# Antibody Fv design against a DUF3291 domain-containing protein

The target is a DUF3291 domain-containing protein from unclassified Acidobacteriota.

Target sequence: MTHISATRLHVRSKLYFLQFQIYVLRCWLQLKRSKGFRGGILGGDAQGGAWTITLWDSDADMRAFRNSGAHRGAMPHLLNWCDEASYAHWTAEAPAIPSMEEAHQRVSTSGKISKVNHPSAAQAAGRTVSEGLPRVGLTLKPRA

Starting Fv, numbered sequentially along each chain: VH: QVQLQESGAEVMKPGASVKISCKATGYDYTYDVAEWVKQRPGHGLEWIGEIYSKNGETYYNEKFKGKATFTADTSSNTAYMQLSSLTSEDSAVYYCARTIKRKTYWGQGTTLTVSS VL: DIELTQSPATLSVTPGDSVSLSCRASQSIYYLLHWYQQKSHESPRLLIKYANALESGIPSRFSGSGSGTDFTLSINSVETEDFGMYFCQQSRKRPRTFGGGTKLEIK

All structures and binding changes described here are computational predictions, not laboratory measurements.

## 1. Heavy T30→I, heavy E35→M and light Y31→L

With heavy T30→I, heavy E35→M and light Y31→L, the modelled interface deteriorates sharply, and the mutant cannot be placed reliably on the target. In the starting design, heavy T30 only grazes target A124, while heavy E35 forms a salt bridge with target R127. Light Y31, in CDR-L1, lies against target E101, H104 and Q105 and hydrogen-bonds to H104, Q105 and S108 along that helix.

Methionine has no charge and leucine has no hydroxyl, so either could cost polar contacts, but their effects cannot be separated. The starting design remains the incumbent.

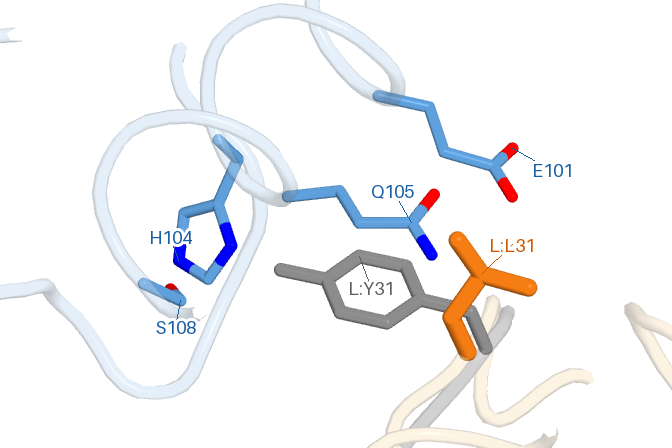
Light Y31→L is laid onto the earlier pose beside target E101, H104, Q105 and S108, with the old side chain gray, the new one orange and target residues blue. In every panel, a dashed line is a polar contact in that particular model; the text follows the consensus of the predictions, so the two can differ.

## 2. Heavy K54→Y

Heavy K54→Y, in CDR-H2, brings a predicted gain. The lysine packs only against target A121, whereas the tyrosine also reaches P119 and A124. Proline and alanine present a small nonpolar surface, which a flat ring probably covers better than a flexible, charged chain. This mutant becomes the incumbent.

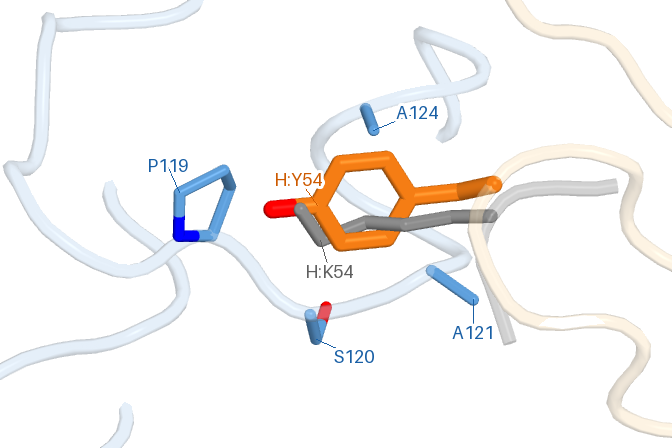
Heavy K54→Y is shown with target P119, S120, A121 and A124.

## 3. Heavy Y52→M, heavy R102→K and light L32→A

Combining heavy Y52→M, heavy R102→K and light L32→A produces a large predicted loss, with no dependable binding pose. In the incumbent, heavy Y52 of CDR-H2 rests on target A121, A122, A125 and R127 and hydrogen-bonds to R127. Heavy R102 of CDR-H3 bonds to the backbone of target G111, and light L32 has only marginal contact with target H104 and E131.

Losing the well-connected ring at heavy 52 is a plausible cause, though this mutant does not isolate it. None of the substitutions is kept.

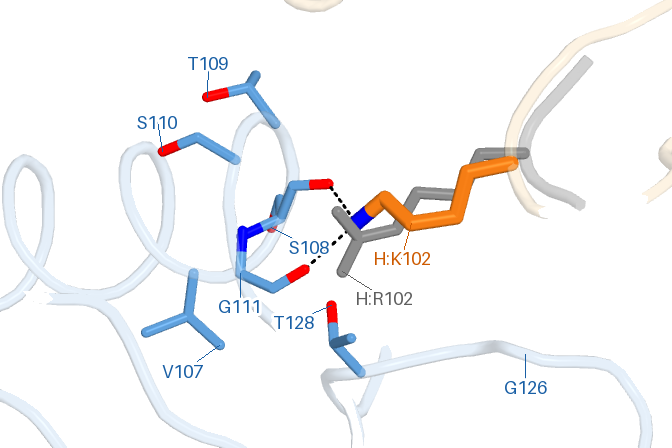
Heavy R102→K is shown with target V107 through G111, G126 and T128.

## 4. Heavy D32→S, Y52→F and R102→Q

The mutant carrying heavy D32→S, Y52→F and R102→Q shows a steep predicted loss. Heavy F52 preserves the tyrosine's packing but cannot hydrogen-bond to target R127. Heavy Q102 bonds to the backbone of target S108 instead of G111, and heavy S32 gives up the aspartate's faint contact with target A125.

Elsewhere, heavy V33 and E35 both lose hold of R127, while heavy Y31 gains a backbone hydrogen bond with A125. A looser grip on R127 may contribute, but no single substitution can be blamed. The incumbent stands.

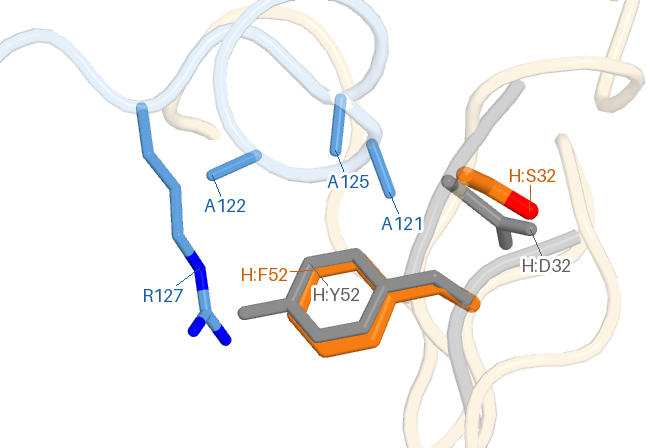
Heavy Y52→F and D32→S are shown with target A121, A122, A125 and R127.

## 5. Heavy R102→K

Heavy R102→K on its own leaves the modelled interface about as good as before. Lysine retains the hydrogen bond to the backbone of target G111 and adds bonds to the S108 backbone and T128, while the salt bridge between heavy E35 and target R127 disappears.

Either long, positive side chain seems suited to the carbonyls at the end of this target helix. The result also suggests that the loss in mutant 3 involves its other substitutions. The incumbent keeps its arginine.

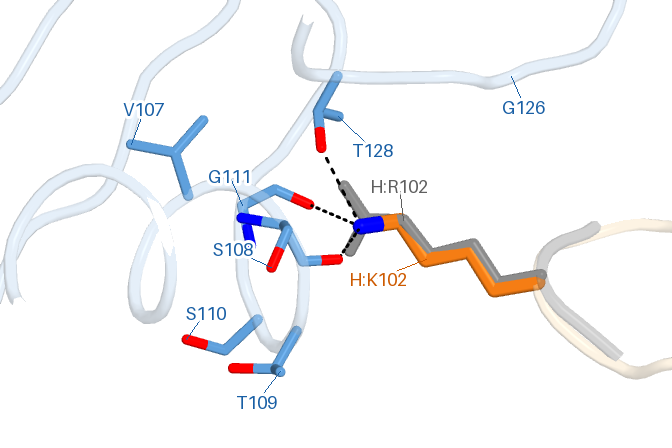
Heavy R102→K appears beside target S108, G111, T128 and their neighbours.

## 6. Heavy Y52→F, heavy R102→Q and light L32→N

When heavy Y52→F and R102→Q are joined by light L32→N, the modelled interface deteriorates. Heavy F52 again packs without hydrogen-bonding to target R127, heavy Q102 holds the G111 backbone, and light N32 merely brushes target E131. Heavy E35 loses its salt bridge and light Y31 its bond to target S108, although light A53 now meets target T109.

The loss is smaller than in mutant 4, which shares both heavy substitutions. That hints at a cost for heavy D32→S, or some compensation from light L32→N. This mutant is set aside.

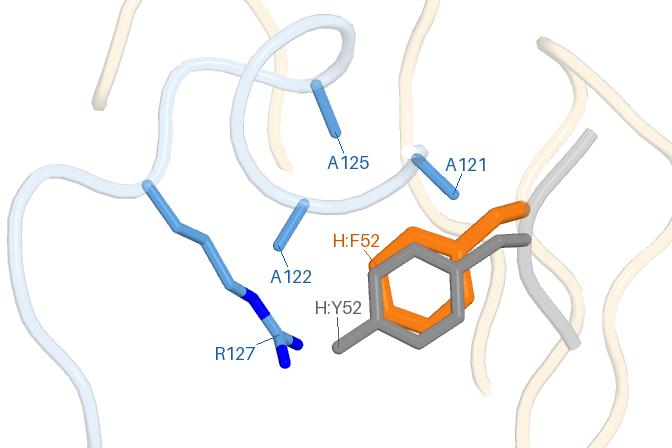
Heavy Y52→F is shown with target A121, A122, A125 and R127.

## 7. Heavy V33→L

A single substitution in CDR-H1, heavy V33→L, gives a large predicted loss. Valine packs against target R127, but leucine makes only glancing contact with R127 and A125. Both side chains are hydrophobic, so shape is the likely issue: the longer leucine may not fit where the compact, branched valine supports the arginine. Valine stays.

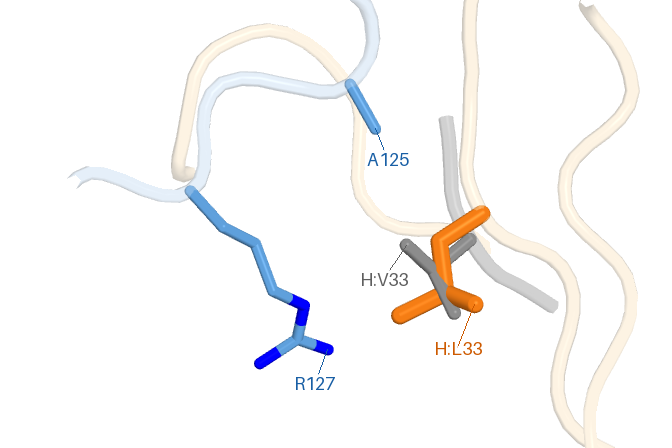
Heavy V33→L is shown with target A125 and R127.

## 8. Light Y30→V

Light Y30→V, in CDR-L1, results in a predicted loss. Valine still packs against target L133, as tyrosine does, and also reaches target E101, so the local contacts do not explain the outcome. Across the interface, however, heavy V33 and E35 lose their contacts with target R127. The smaller side chain may let the whole Fv settle differently. The incumbent is unchanged.

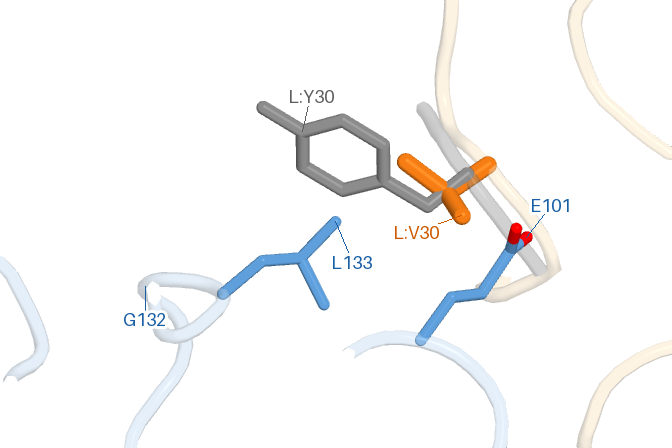
Light Y30→V is shown with target E101, G132 and L133.

## 9. Heavy Y31→L, Y52→N and R102→D

With heavy Y31→L, Y52→N and R102→D, the modelled interface deteriorates severely and no trustworthy pose emerges. The mutant removes the heavy Y31 ring from target A124 and the heavy Y52 ring from the neighbouring alanines and R127. It also reverses the charge at heavy 102, and aspartate cannot donate the hydrogen bond that arginine makes to the target G111 backbone. Any of these could matter, and none is carried forward.

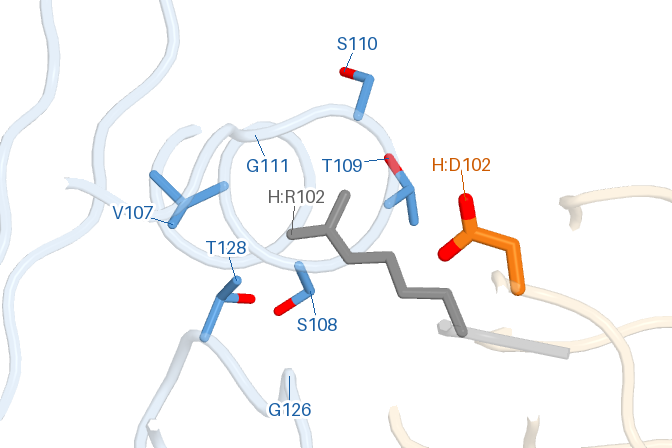
Heavy R102→D is laid onto the earlier pose near target V107 through G111, G126 and T128.

## 10. Heavy E50→D

Heavy E50→D, in CDR-H2, makes no appreciable difference to predicted binding. Glutamate forms a salt bridge with target R127, while the shorter aspartate has no stable contact with the target. Heavy V33 also loses its packing on R127 and light R94 its salt bridge with target E131, whereas heavy R102 gains contact with target T109.

The heavy E50 bridge therefore seems dispensable here, perhaps because heavy E35 still pairs with R127. The incumbent retains glutamate.

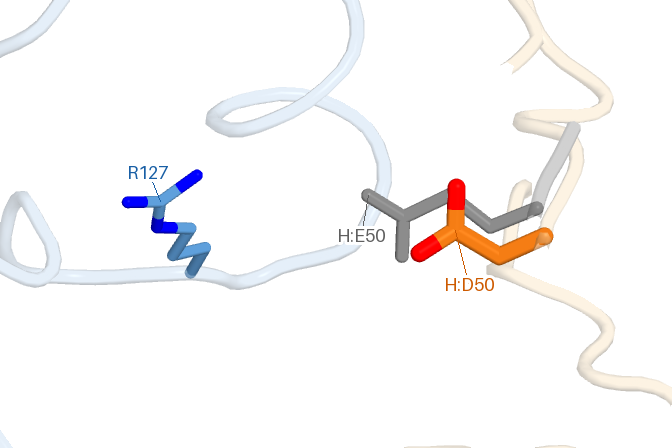
Heavy E50→D is shown with target R127.

## 11. Heavy Y31→K, T99→E and I100→Y

Under heavy Y31→K, T99→E and I100→Y, the modelled interface improves. Heavy T99 and I100, in CDR-H3, make no lasting target contact in the incumbent. Now heavy E99 packs against target R127 and forms a salt bridge with it, and heavy Y100 rests on target A125.

Heavy K31 keeps the tyrosine's contact with target A124 and adds a backbone-to-backbone hydrogen bond with A125. Heavy K101 gains the same kind of bond to A125, and heavy R102 packs against target T109. Added charge pairing and closer packing plausibly explain the gain, though the credit belongs to the set. The mutant becomes the incumbent with all three substitutions.

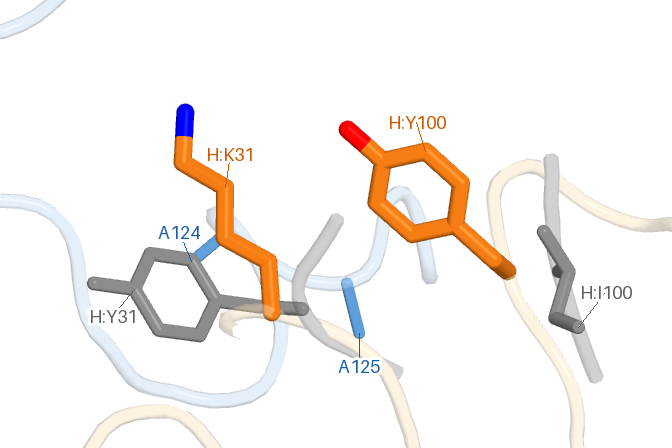
Heavy Y31→K and I100→Y are shown with target A124 and A125.

## 12. Heavy A34→I, Y52→F and R102→K

Heavy A34→I, Y52→F and R102→K together leave predicted binding essentially level. Neither residue at heavy 34 engages the target. Heavy F52 keeps its packing on target A121, A122 and R127 but lacks the hydrogen bond. Heavy K102 still bonds to target T128 and the V107 and S108 backbone, giving up G111 and T109 while packing on T128. Light Y50 gains contact with target S108.

The hydroxyl at heavy 52 is thus not essential in this background, possibly because heavy E99 now helps hold R127. The incumbent stays.

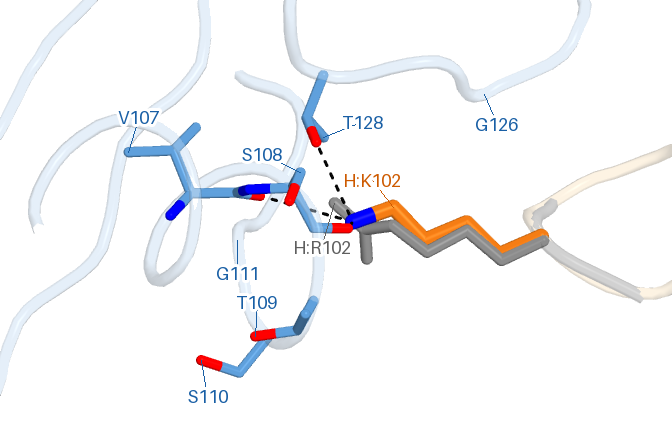
Heavy R102→K is shown among target V107 through G111, G126 and T128.

## 13. Heavy V33→T, E50→I and Y52→S

Heavy V33→T, E50→I and Y52→S cause a large predicted loss, leaving the binding pose uncertain. All three original residues touch target R127. Threonine makes the valine's packing surface more polar, isoleucine removes a partner charge, and serine is too small to replace the ring over target A121 and A122. Disturbing so much around the arginine probably undoes the site, though the individual costs are unknown. The substitutions are dropped.

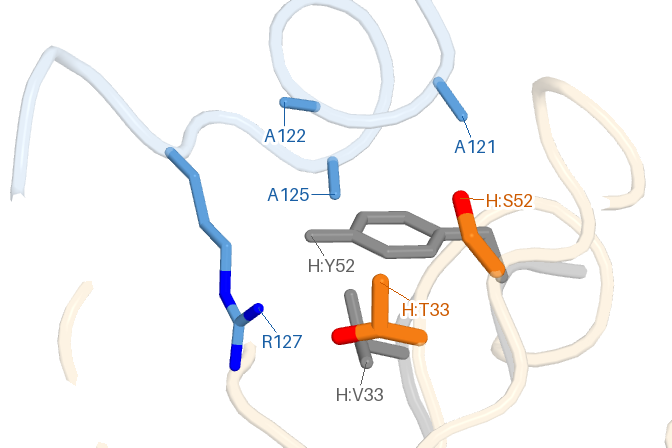
Heavy Y52→S and V33→T are laid onto the earlier pose with target A121, A122, A125 and R127.

## 14. Heavy Y54→L, heavy K101→V and light N52→S

For heavy Y54→L, heavy K101→V and light N52→S, the modelled interface holds roughly steady. Heavy L54 touches target A121 but no longer P119 or A124. Heavy V101 preserves the bond to target A125, as expected for a contact made through the backbone. Light S52 loses the asparagine's hydrogen bond to target Q105, and heavy R102 loses its bond to target T128.

These contacts appear expendable in this combination, although opposing effects could be cancelling. The incumbent is retained.

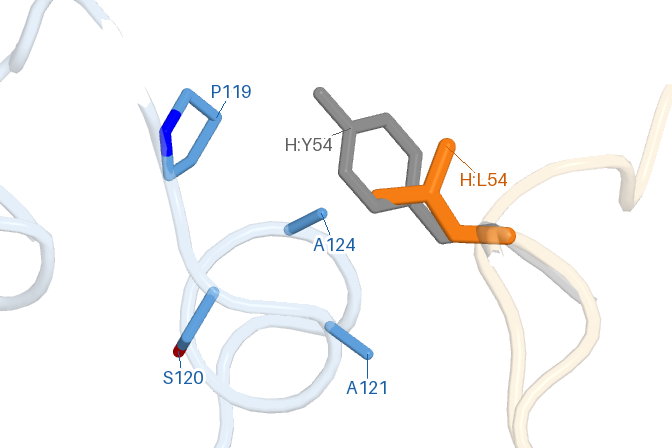
Heavy Y54→L is shown with target P119, S120, A121 and A124.

## The resulting design

The best design is mutant 11, which carries heavy Y31→K, K54→Y, T99→E and I100→Y. Its interface is modelled with confidence and represents a large predicted gain over the start.

Final sequence: VH: QVQLQESGAEVMKPGASVKISCKATGYDYTKDVAEWVKQRPGHGLEWIGEIYSYNGETYYNEKFKGKATFTADTSSNTAYMQLSSLTSEDSAVYYCAREYKRKTYWGQGTTLTVSS VL: DIELTQSPATLSVTPGDSVSLSCRASQSIYYLLHWYQQKSHESPRLLIKYANALESGIPSRFSGSGSGTDFTLSINSVETEDFGMYFCQQSRKRPRTFGGGTKLEIK

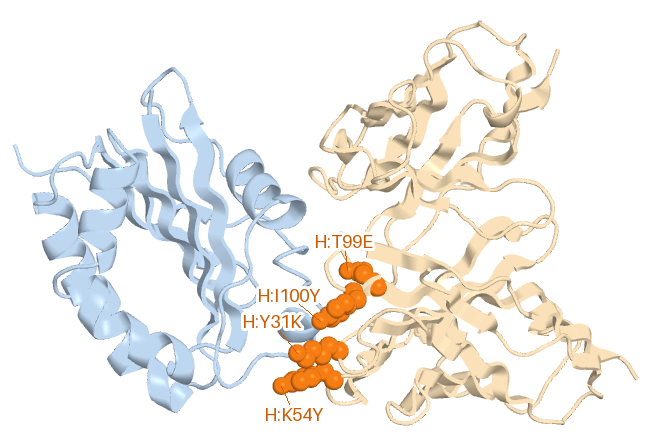
The whole final complex is shown with the target pale blue, the binder pale orange and side chains that differ from the start as orange spheres.

## What the target wants

The predictions favor a close-fitting, acidic pocket for target R127, formed by heavy E35, E50 and E99, with a compact valine at heavy 33 and an aromatic ring at heavy 52. The E35 and E50 salt bridges can each lapse without a predicted loss, and phenylalanine can serve at heavy 52 in the final background.

The alanine-rich target surface from P119 to A125 suits broad packing groups. Tyrosine is favored over lysine at heavy 54, with leucine tolerated in combination, and heavy Y100 covers A125. Heavy 31 and 101 hydrogen-bond there through their backbones. Heavy 102 is best kept as arginine or lysine, facing the target backbone from V107 to G111.

On the light chain, the predictions favor keeping Y30 against target L133 and Y31 along the target helix from E101 to S108, although Y31 is never changed alone. The clearest substitutions to avoid are heavy V33→L and light Y30→V. Every mutant with a nonaromatic residue at heavy 52, or glutamine or aspartate at heavy 102, also shows a predicted loss, but always alongside other substitutions.